Client: The target is a PilZ domain-containing protein.

Target sequence: MPEPNRRSSERRRVPRIKVDFPVTVNWGRKQYKWRAEEFSEYGILLVAPQKELVGQEISIQLTLEPPDTPLALQGMVVYSIAAGLGVRFKNVSPQQQAILTHYVQERGIGIAKPSSTKGKQPSA

Starting minibinder: MSEELLERLDEQTEEWVEDYLDDYRKYNGGSVDGISEAEKREAVSQIYPAARKFVESEAAAAQ

Predicted complex (target, then binder):
């Protein structure tokens, strides 16, 4: 009955979608071109081997499609796993937040809120 | 750092540790039971400082 940490995941039911698009990362004078594996309104999982970036702030440039909507985001690299780097966005403007939320909601329709949970937010 | 920010830091750290374990499980082909004690300690040791920087950055931006 392995269920450690399942309760904690239930508290943050932020939809995460599978994606596959190029992302440009800048850190200092270094630039990396990686791919996004997962995407949410709060963060991104990058297919990247650079464990030394953990704990560092990075610039992230990507283009959402369609329509072509370039976004320049700042993020904190939080952890590294074998598949890549977990990054969380920081200092997201309300305008950027709305774009991220809308994109994820359109692509995650049907799974964003596993029905019958008590944490349903939309009451109206 | 204020008491409110320290509470946010603890909550943020716990949330990101859970996110790490979920991703580890998903992308390492299995159970979190397969993660070593050294890997768990390493994950916590890197996540907490990152969460601290994040929370402090949010507080600075609000000022």
């Amino acid at each position: 009955m392995p269920e450690p940490n399942r309760r904690s995941s239930e508290r943050r039911r932020v939809p995460r979608i599978k994606v596959d698009f190029p992302v440009t990362v800048n850190w200092g004078r270094k630039q990396y071109k990686w791919r996004a594996e997962e995407f949410s309104e709060y963060g991104i999982l990058l297919v990247a081997p650079q464990k030394e970036l953990v704990g560092q702030e990075i610039s992230i440039q990507l283009t959402l499609e369609p329509p072509d909507t370039p976004l320049a985001l700042q993020g904190m690299v939080v952890y590294s796993i074998a598949a890549g780097l977990g990054v969380r966005f920081k200092n997201v403007s309300p305008q950027q937040q709305a774009i991220l939320t809308h994109y994820v909601q359109e692509r995650g329709i049907g799974i964003a809120k596993p029905s019958s949970t008590k944490g349903k937010q939309p009451s109206a | 750092m204020s008491e409110e920010l320290l509470e946010r830091l603890d909550e943020q750290t716990e949330e990101w540790v859970e996110d790490y374990l979920d991703d580890y499980r998903k992308y390492n082909g299995g159970s979190v039971d397969g993660i070593s004690e050294a890997e768990k300690r390493e994950a916590v040791s890197q996540i907490y400082p990152a969460a601290r920087k994040f929370v402090e950055s949010e507080a600075a931006a609000a000022q």

Consultant: All structures and outcomes here are computed predictions, so real binding may differ.

Client: Do the binder mutations E14->Q and W16->M loosen its hold?

Consultant: No, the predicted hold is about the same. Position 14 makes no lasting contact either way, and methionine rests against the target's V78 and R88 as tryptophan does, suggesting that a smaller hydrophobic group can serve here. The starting design remains the template, the best so far, on which each variant is built.

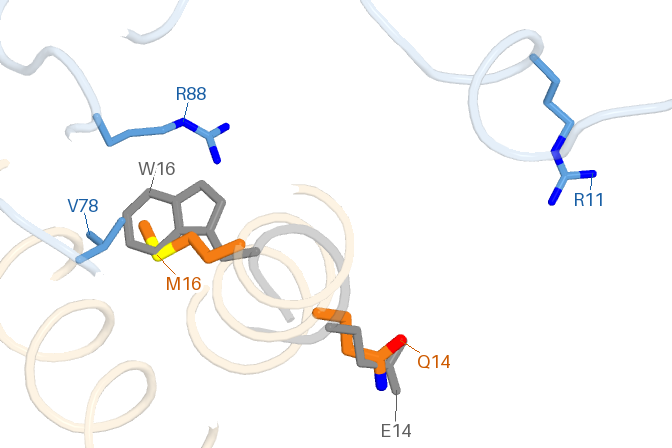
W16->M and E14->Q near target R11, V78 and R88, with old side chains gray, new ones orange and target residues blue. Dashes in these pictures mark polar contacts in a single prediction; the discussion ignores those that don't recur across predictions.

Client: Is the variant with L21->E and S57->T a stronger binder?

Consultant: No, it is predicted to be weaker. Position 21 stays off the target. S57, on the second helix, hydrogen-bonds to target K90, whereas threonine only grazes K90 and N91. That lost bond may be the cost.

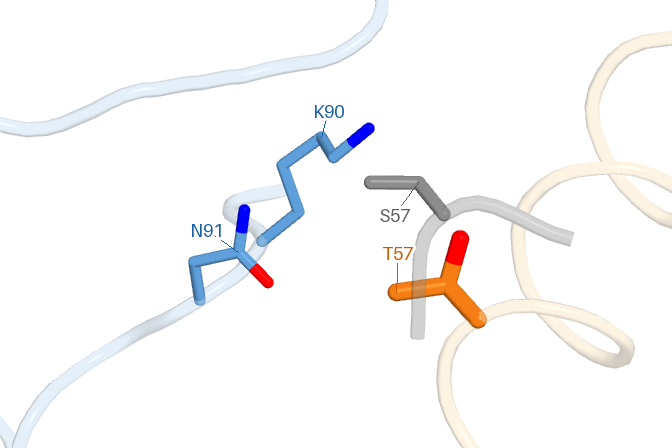
S57->T beside target K90 and N91.

Client: With E18->M and I47->L, is binding stronger or weaker than the template's?

Consultant: Much weaker, as modelled. Position 18 only skims the target either way. Leucine keeps isoleucine's contacts with target V78 and Y79, but the binder shifts. Its different branching may fit that strand poorly, though neither mutation is isolated.

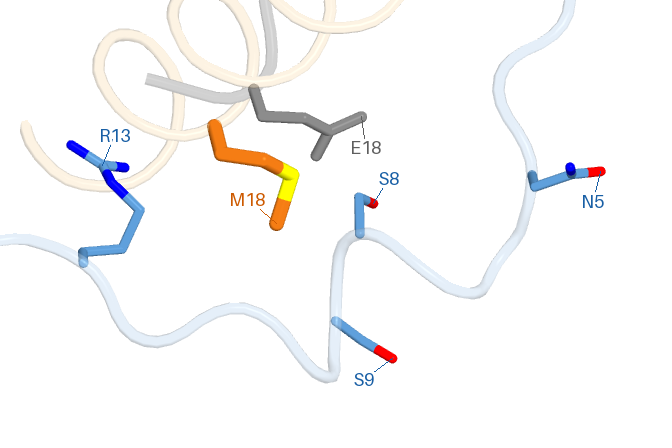
E18->M near target S9 and R13.

Client: How would you classify the effect of Y20->V with F54->Y on affinity?

Consultant: Strongly detrimental in the prediction. In the template, Y20 lies against target Y79 and I81, and F54 against target K90. The variant cannot be placed reliably, so its contacts are unknown. Valine may be too short to replace the ring at 20.

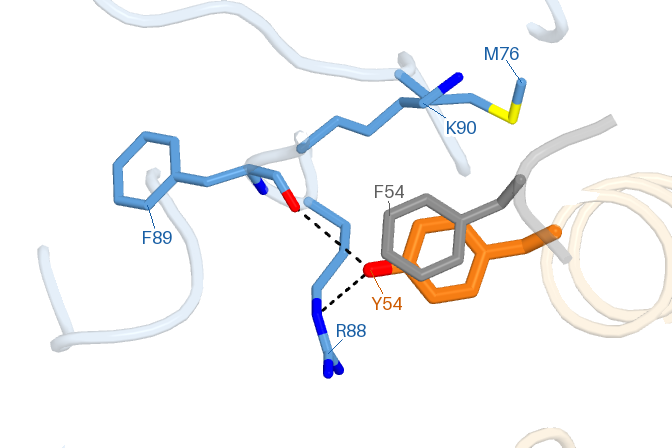
F54->Y with target M76, R88, F89 and K90.

Client: What do Y27->K and K53->F do to recognition of the target?

Consultant: Predicted recognition suffers badly, with no dependable binding arrangement. Y27 normally nestles among target E37, E38, L45, I81 and A83 and hydrogen-bonds to E38, while K53 bonds to the backbone of target G55. Lysine lacks the broad ring and phenylalanine's side chain cannot donate that bond, so both could hurt.

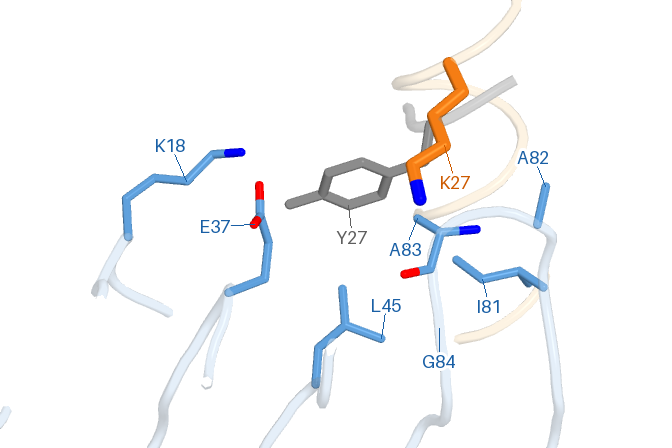
Y27->K, overlaid on the template's pose, near target K18, E37, L45 and I81.

Client: Up, down or flat: where does binding go with E18->N and F54->Y?

Consultant: Down, by prediction. Position 18 remains peripheral, while tyrosine trades phenylalanine's packing against target K90 for glancing contacts. The added hydroxyl may fit poorly. This milder loss also suggests that Y20->V contributes to the larger one seen earlier alongside F54->Y.

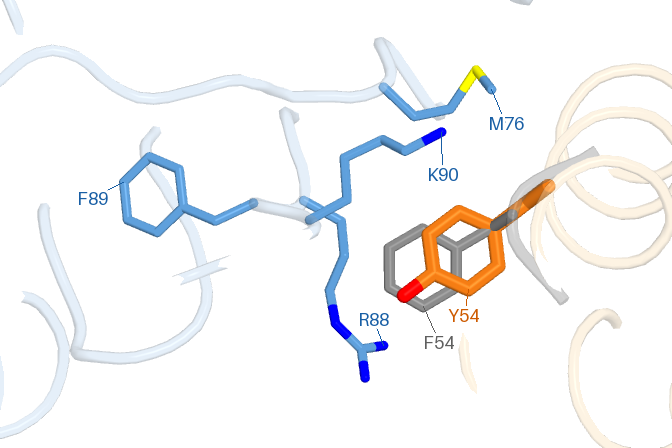
F54->Y beside target M76, R88, F89 and K90.

Client: Do E11->R and E14->R reduce the binder's hold?

Consultant: No, the computed hold is essentially unaffected. Neither position steadily engages the target before or after, which may be why reversing both charges matters so little. The template stays.

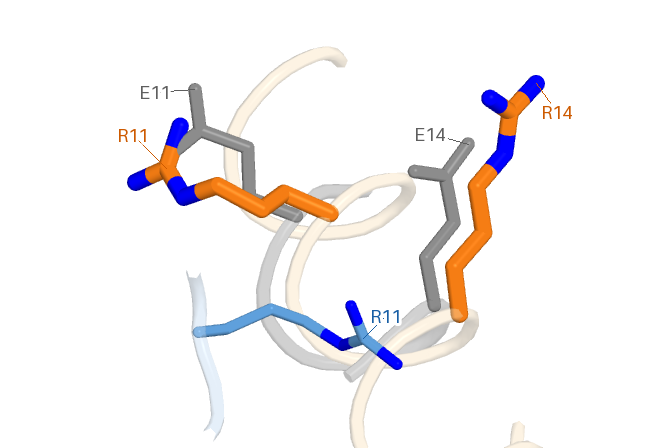
E11->R and E14->R near the target's R11.

Client: Does combining W16->Y and Y27->K give a stronger binder?

Consultant: No, a weaker one is expected. Y16 keeps the contacts with target V78 and R88, reaches Y79 and hydrogen-bonds to R88. K27 forms a salt bridge with target E37, but the ring's packing disappears and the binder shifts. A charge pair seems a poor substitute for that tyrosine.

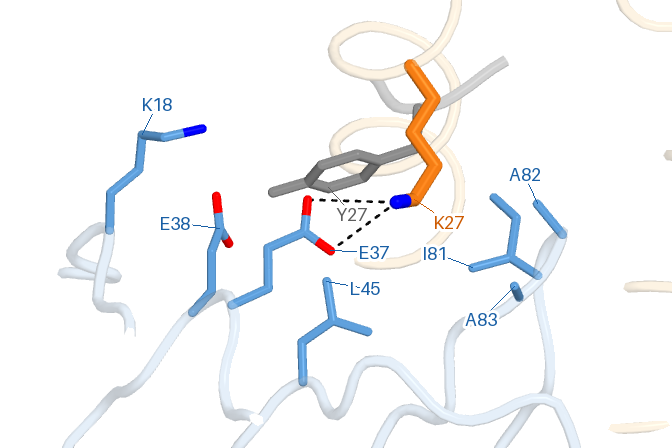
Y27->K among target E37, E38, L45, I81 and A83.

Client: Is the variant with Y20->T and D23->W stronger or weaker than the template?

Consultant: Far weaker in the prediction, with no trustworthy placement. D23 ordinarily forms a salt bridge with target R16 and a hydrogen bond with Y79. Tryptophan removes the charge and adds bulk, while threonine removes the neighbouring ring. Both plausibly disrupt the fit around target Y79 and I81.

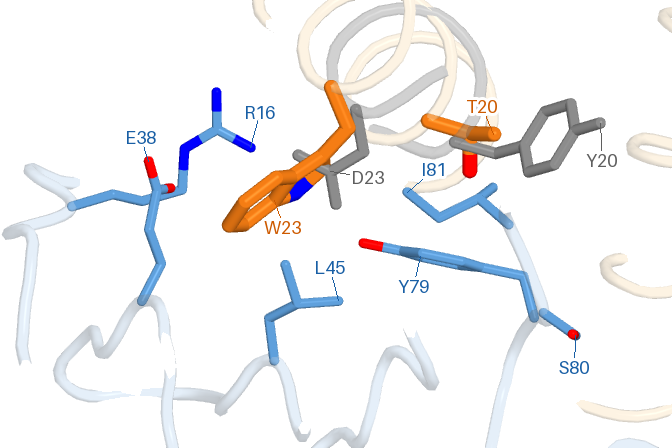
D23->W and Y20->T near target R16, E38, Y79 and I81.

Client: Is R8->W with W16->F enhancing, neutral or detrimental?

Consultant: Enhancing for predicted affinity, and this variant becomes the template. Position 8 has no stable contact either way. F16 still meets target V78 and R88, and its smaller ring may let the helices settle differently: binder D23 now reaches target L45, and binder A50 moves from target M76 to V78, which binder I47 leaves. Neither mutation can take sole credit.

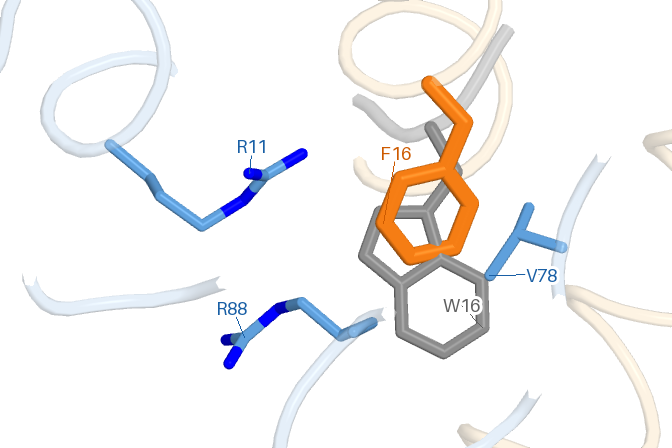
W16->F near target R11, V78 and R88.

Client: How do E11->R and K53->R affect recognition?

Consultant: Modelled recognition improves, so both join the template. R11 gives up a hydrogen bond that E11 makes to target S8 in the preceding template. R53, like lysine, bonds to the backbone of target G55 and leans on M76. Binder I47 regains target V78, and binder A50 regains target M76, though binder D19 loses its bonds to target R16. Arginine's broader tip at 53 may seat the second helix better, but the contacts don't settle the cause.

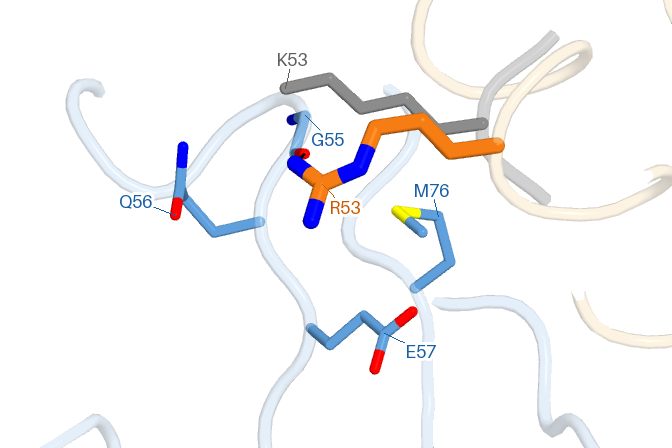
K53->R beside target G55, Q56, E57 and M76.

Client: Is binding up, down or flat with V17->Y and K40->L?

Consultant: Sharply down, as computed. Neither position steadily touches the target before or after, so direct contacts don't explain it. The binder's own helix packing might be disturbed.

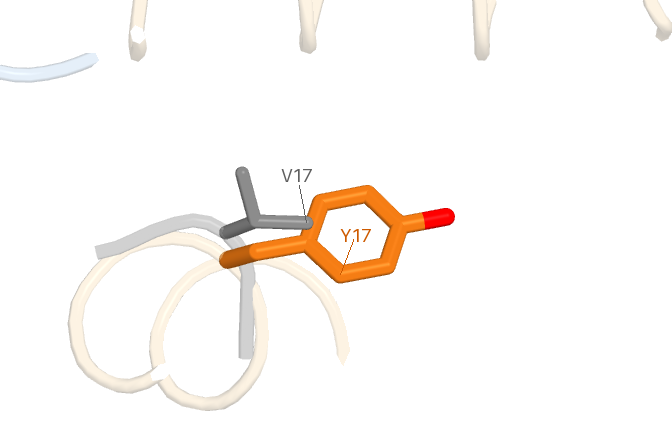
V17->Y, with no target residue close enough to draw.

Client: Do Y20->R and E58->D weaken the hold?

Consultant: Yes, the predicted hold is greatly reduced, and no reliable arrangement emerges. Arginine puts a flexible, charged chain where a ring covers target Y79 and I81. E58 lies along target K90 and bonds to the backbone of N91, which the shorter aspartate may not reach.

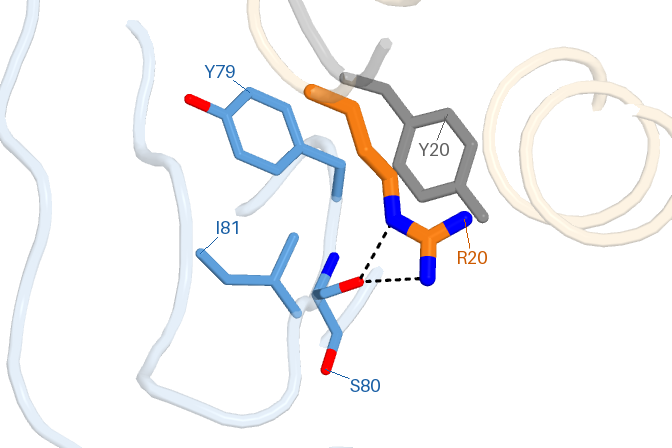
Y20->R near target Y79, S80 and I81.

Client: Is the variant carrying D23->V and I47->F stronger?

Consultant: No, it is expected to bind far more weakly. Valine still touches target R16 and Y79 but loses aspartate's salt bridge and hydrogen bond. F47 retains the contacts with target V78 and Y79. The lost polar bonds are a plausible cause, as is the extra bulk at 47.

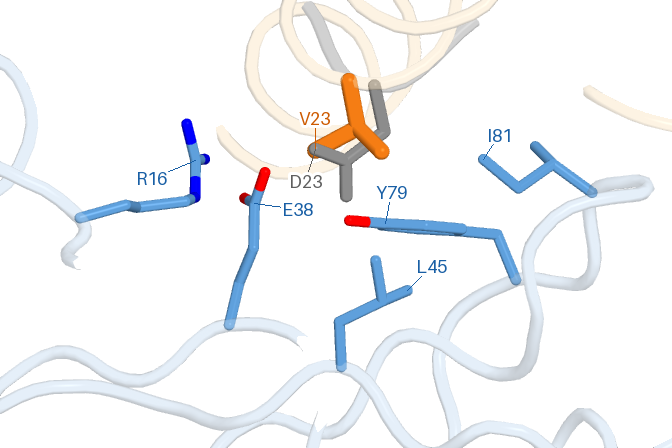
D23->V among target R16, L45, Y79 and I81.

Client: Do S57->T and E58->K make it stronger or weaker than the template?

Consultant: Much weaker, by prediction. T57 touches target K90 without serine's hydrogen bond, and K58 loses glutamate's contacts with target K90 and N91, perhaps because the two lysines repel. Farther away, binder Y27 loses its hydrogen bond to target K18.

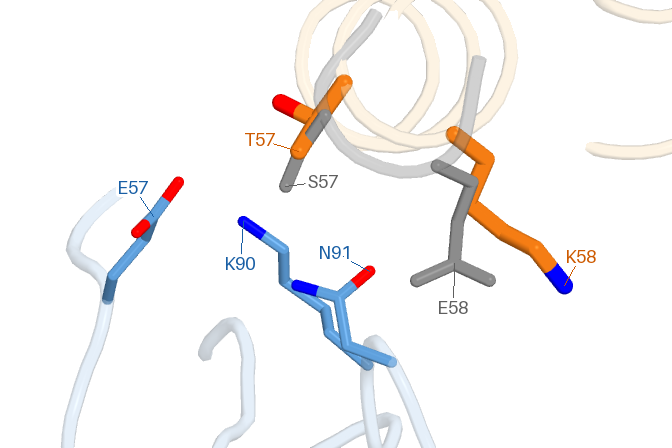
S57->T and E58->K near target E57, K90 and N91.

Client: How do you classify S57->A with A61->V?

Consultant: Detrimental to computed affinity. Position 61 only brushes target N91 with either side chain. Alanine at 57 lacks the hydroxyl that bonds to target K90, again suggesting that this bond matters.

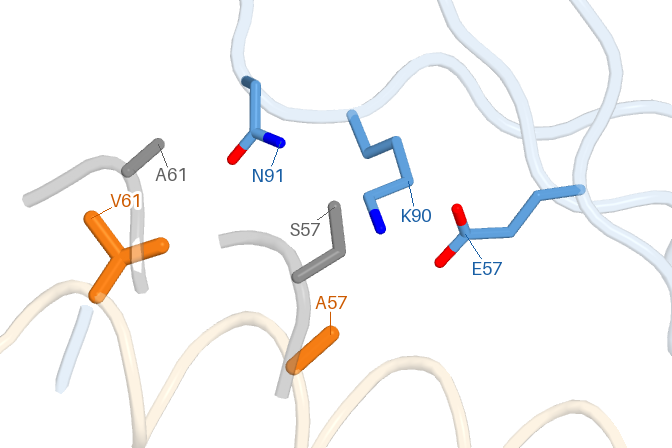
S57->A and A61->V near target E57, K90 and N91.

Client: What happens to recognition with I47->Y and R53->H?

Consultant: It is predicted to suffer greatly, leaving the binder's placement uncertain. Tyrosine may crowd target V78 and Y79, where isoleucine fits, and histidine may fall short of the backbone of target G55.

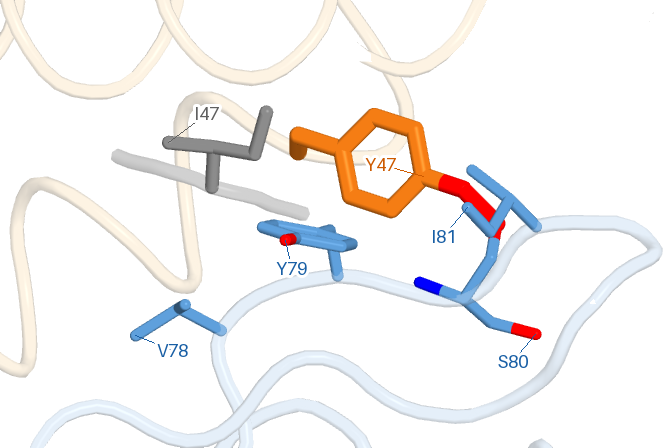
I47->Y beside target V78, Y79, S80 and I81.

Client: Which design is best overall?

Consultant: The template carrying R8->W, E11->R, W16->F and K53->R, which is predicted to bind far better than the starting design.

Final sequence: MSEELLEWLDRQTEEFVEDYLDDYRKYNGGSVDGISEAEKREAVSQIYPAARRFVESEAAAAQ

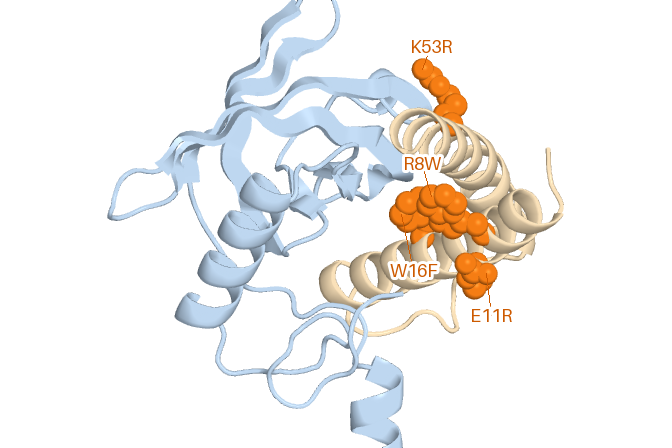
The final complex, with the target pale blue, the binder pale orange and side chains that differ from the start as orange spheres.

Client: What does this target want from a binder?

Consultant: The predictions favor hydrophobic cover over the target's strand residues M76, V78, Y79 and I81. The binder supplies it through aromatic F16, Y20 and Y27 on its first helix, and branched I47 and small A50 on its second, with F54 lying against target R88 and K90.

Around that patch, they favor polar partners: D23 for target R16 and Y79, K26 and the Y27 hydroxyl for target E38, a long donor such as R53 for the backbone of target G55, S57 for target K90, and E58 for the backbone of target N91.

They argue against removing the rings at 20 and 27, reshaping I47, adding a hydroxyl at 54, or giving up the polar bonds at 23, 53, 57 and 58. Even positions off the interface, such as 17 and 40, need care. Because the mutations come in pairs, each single-position preference remains an inference.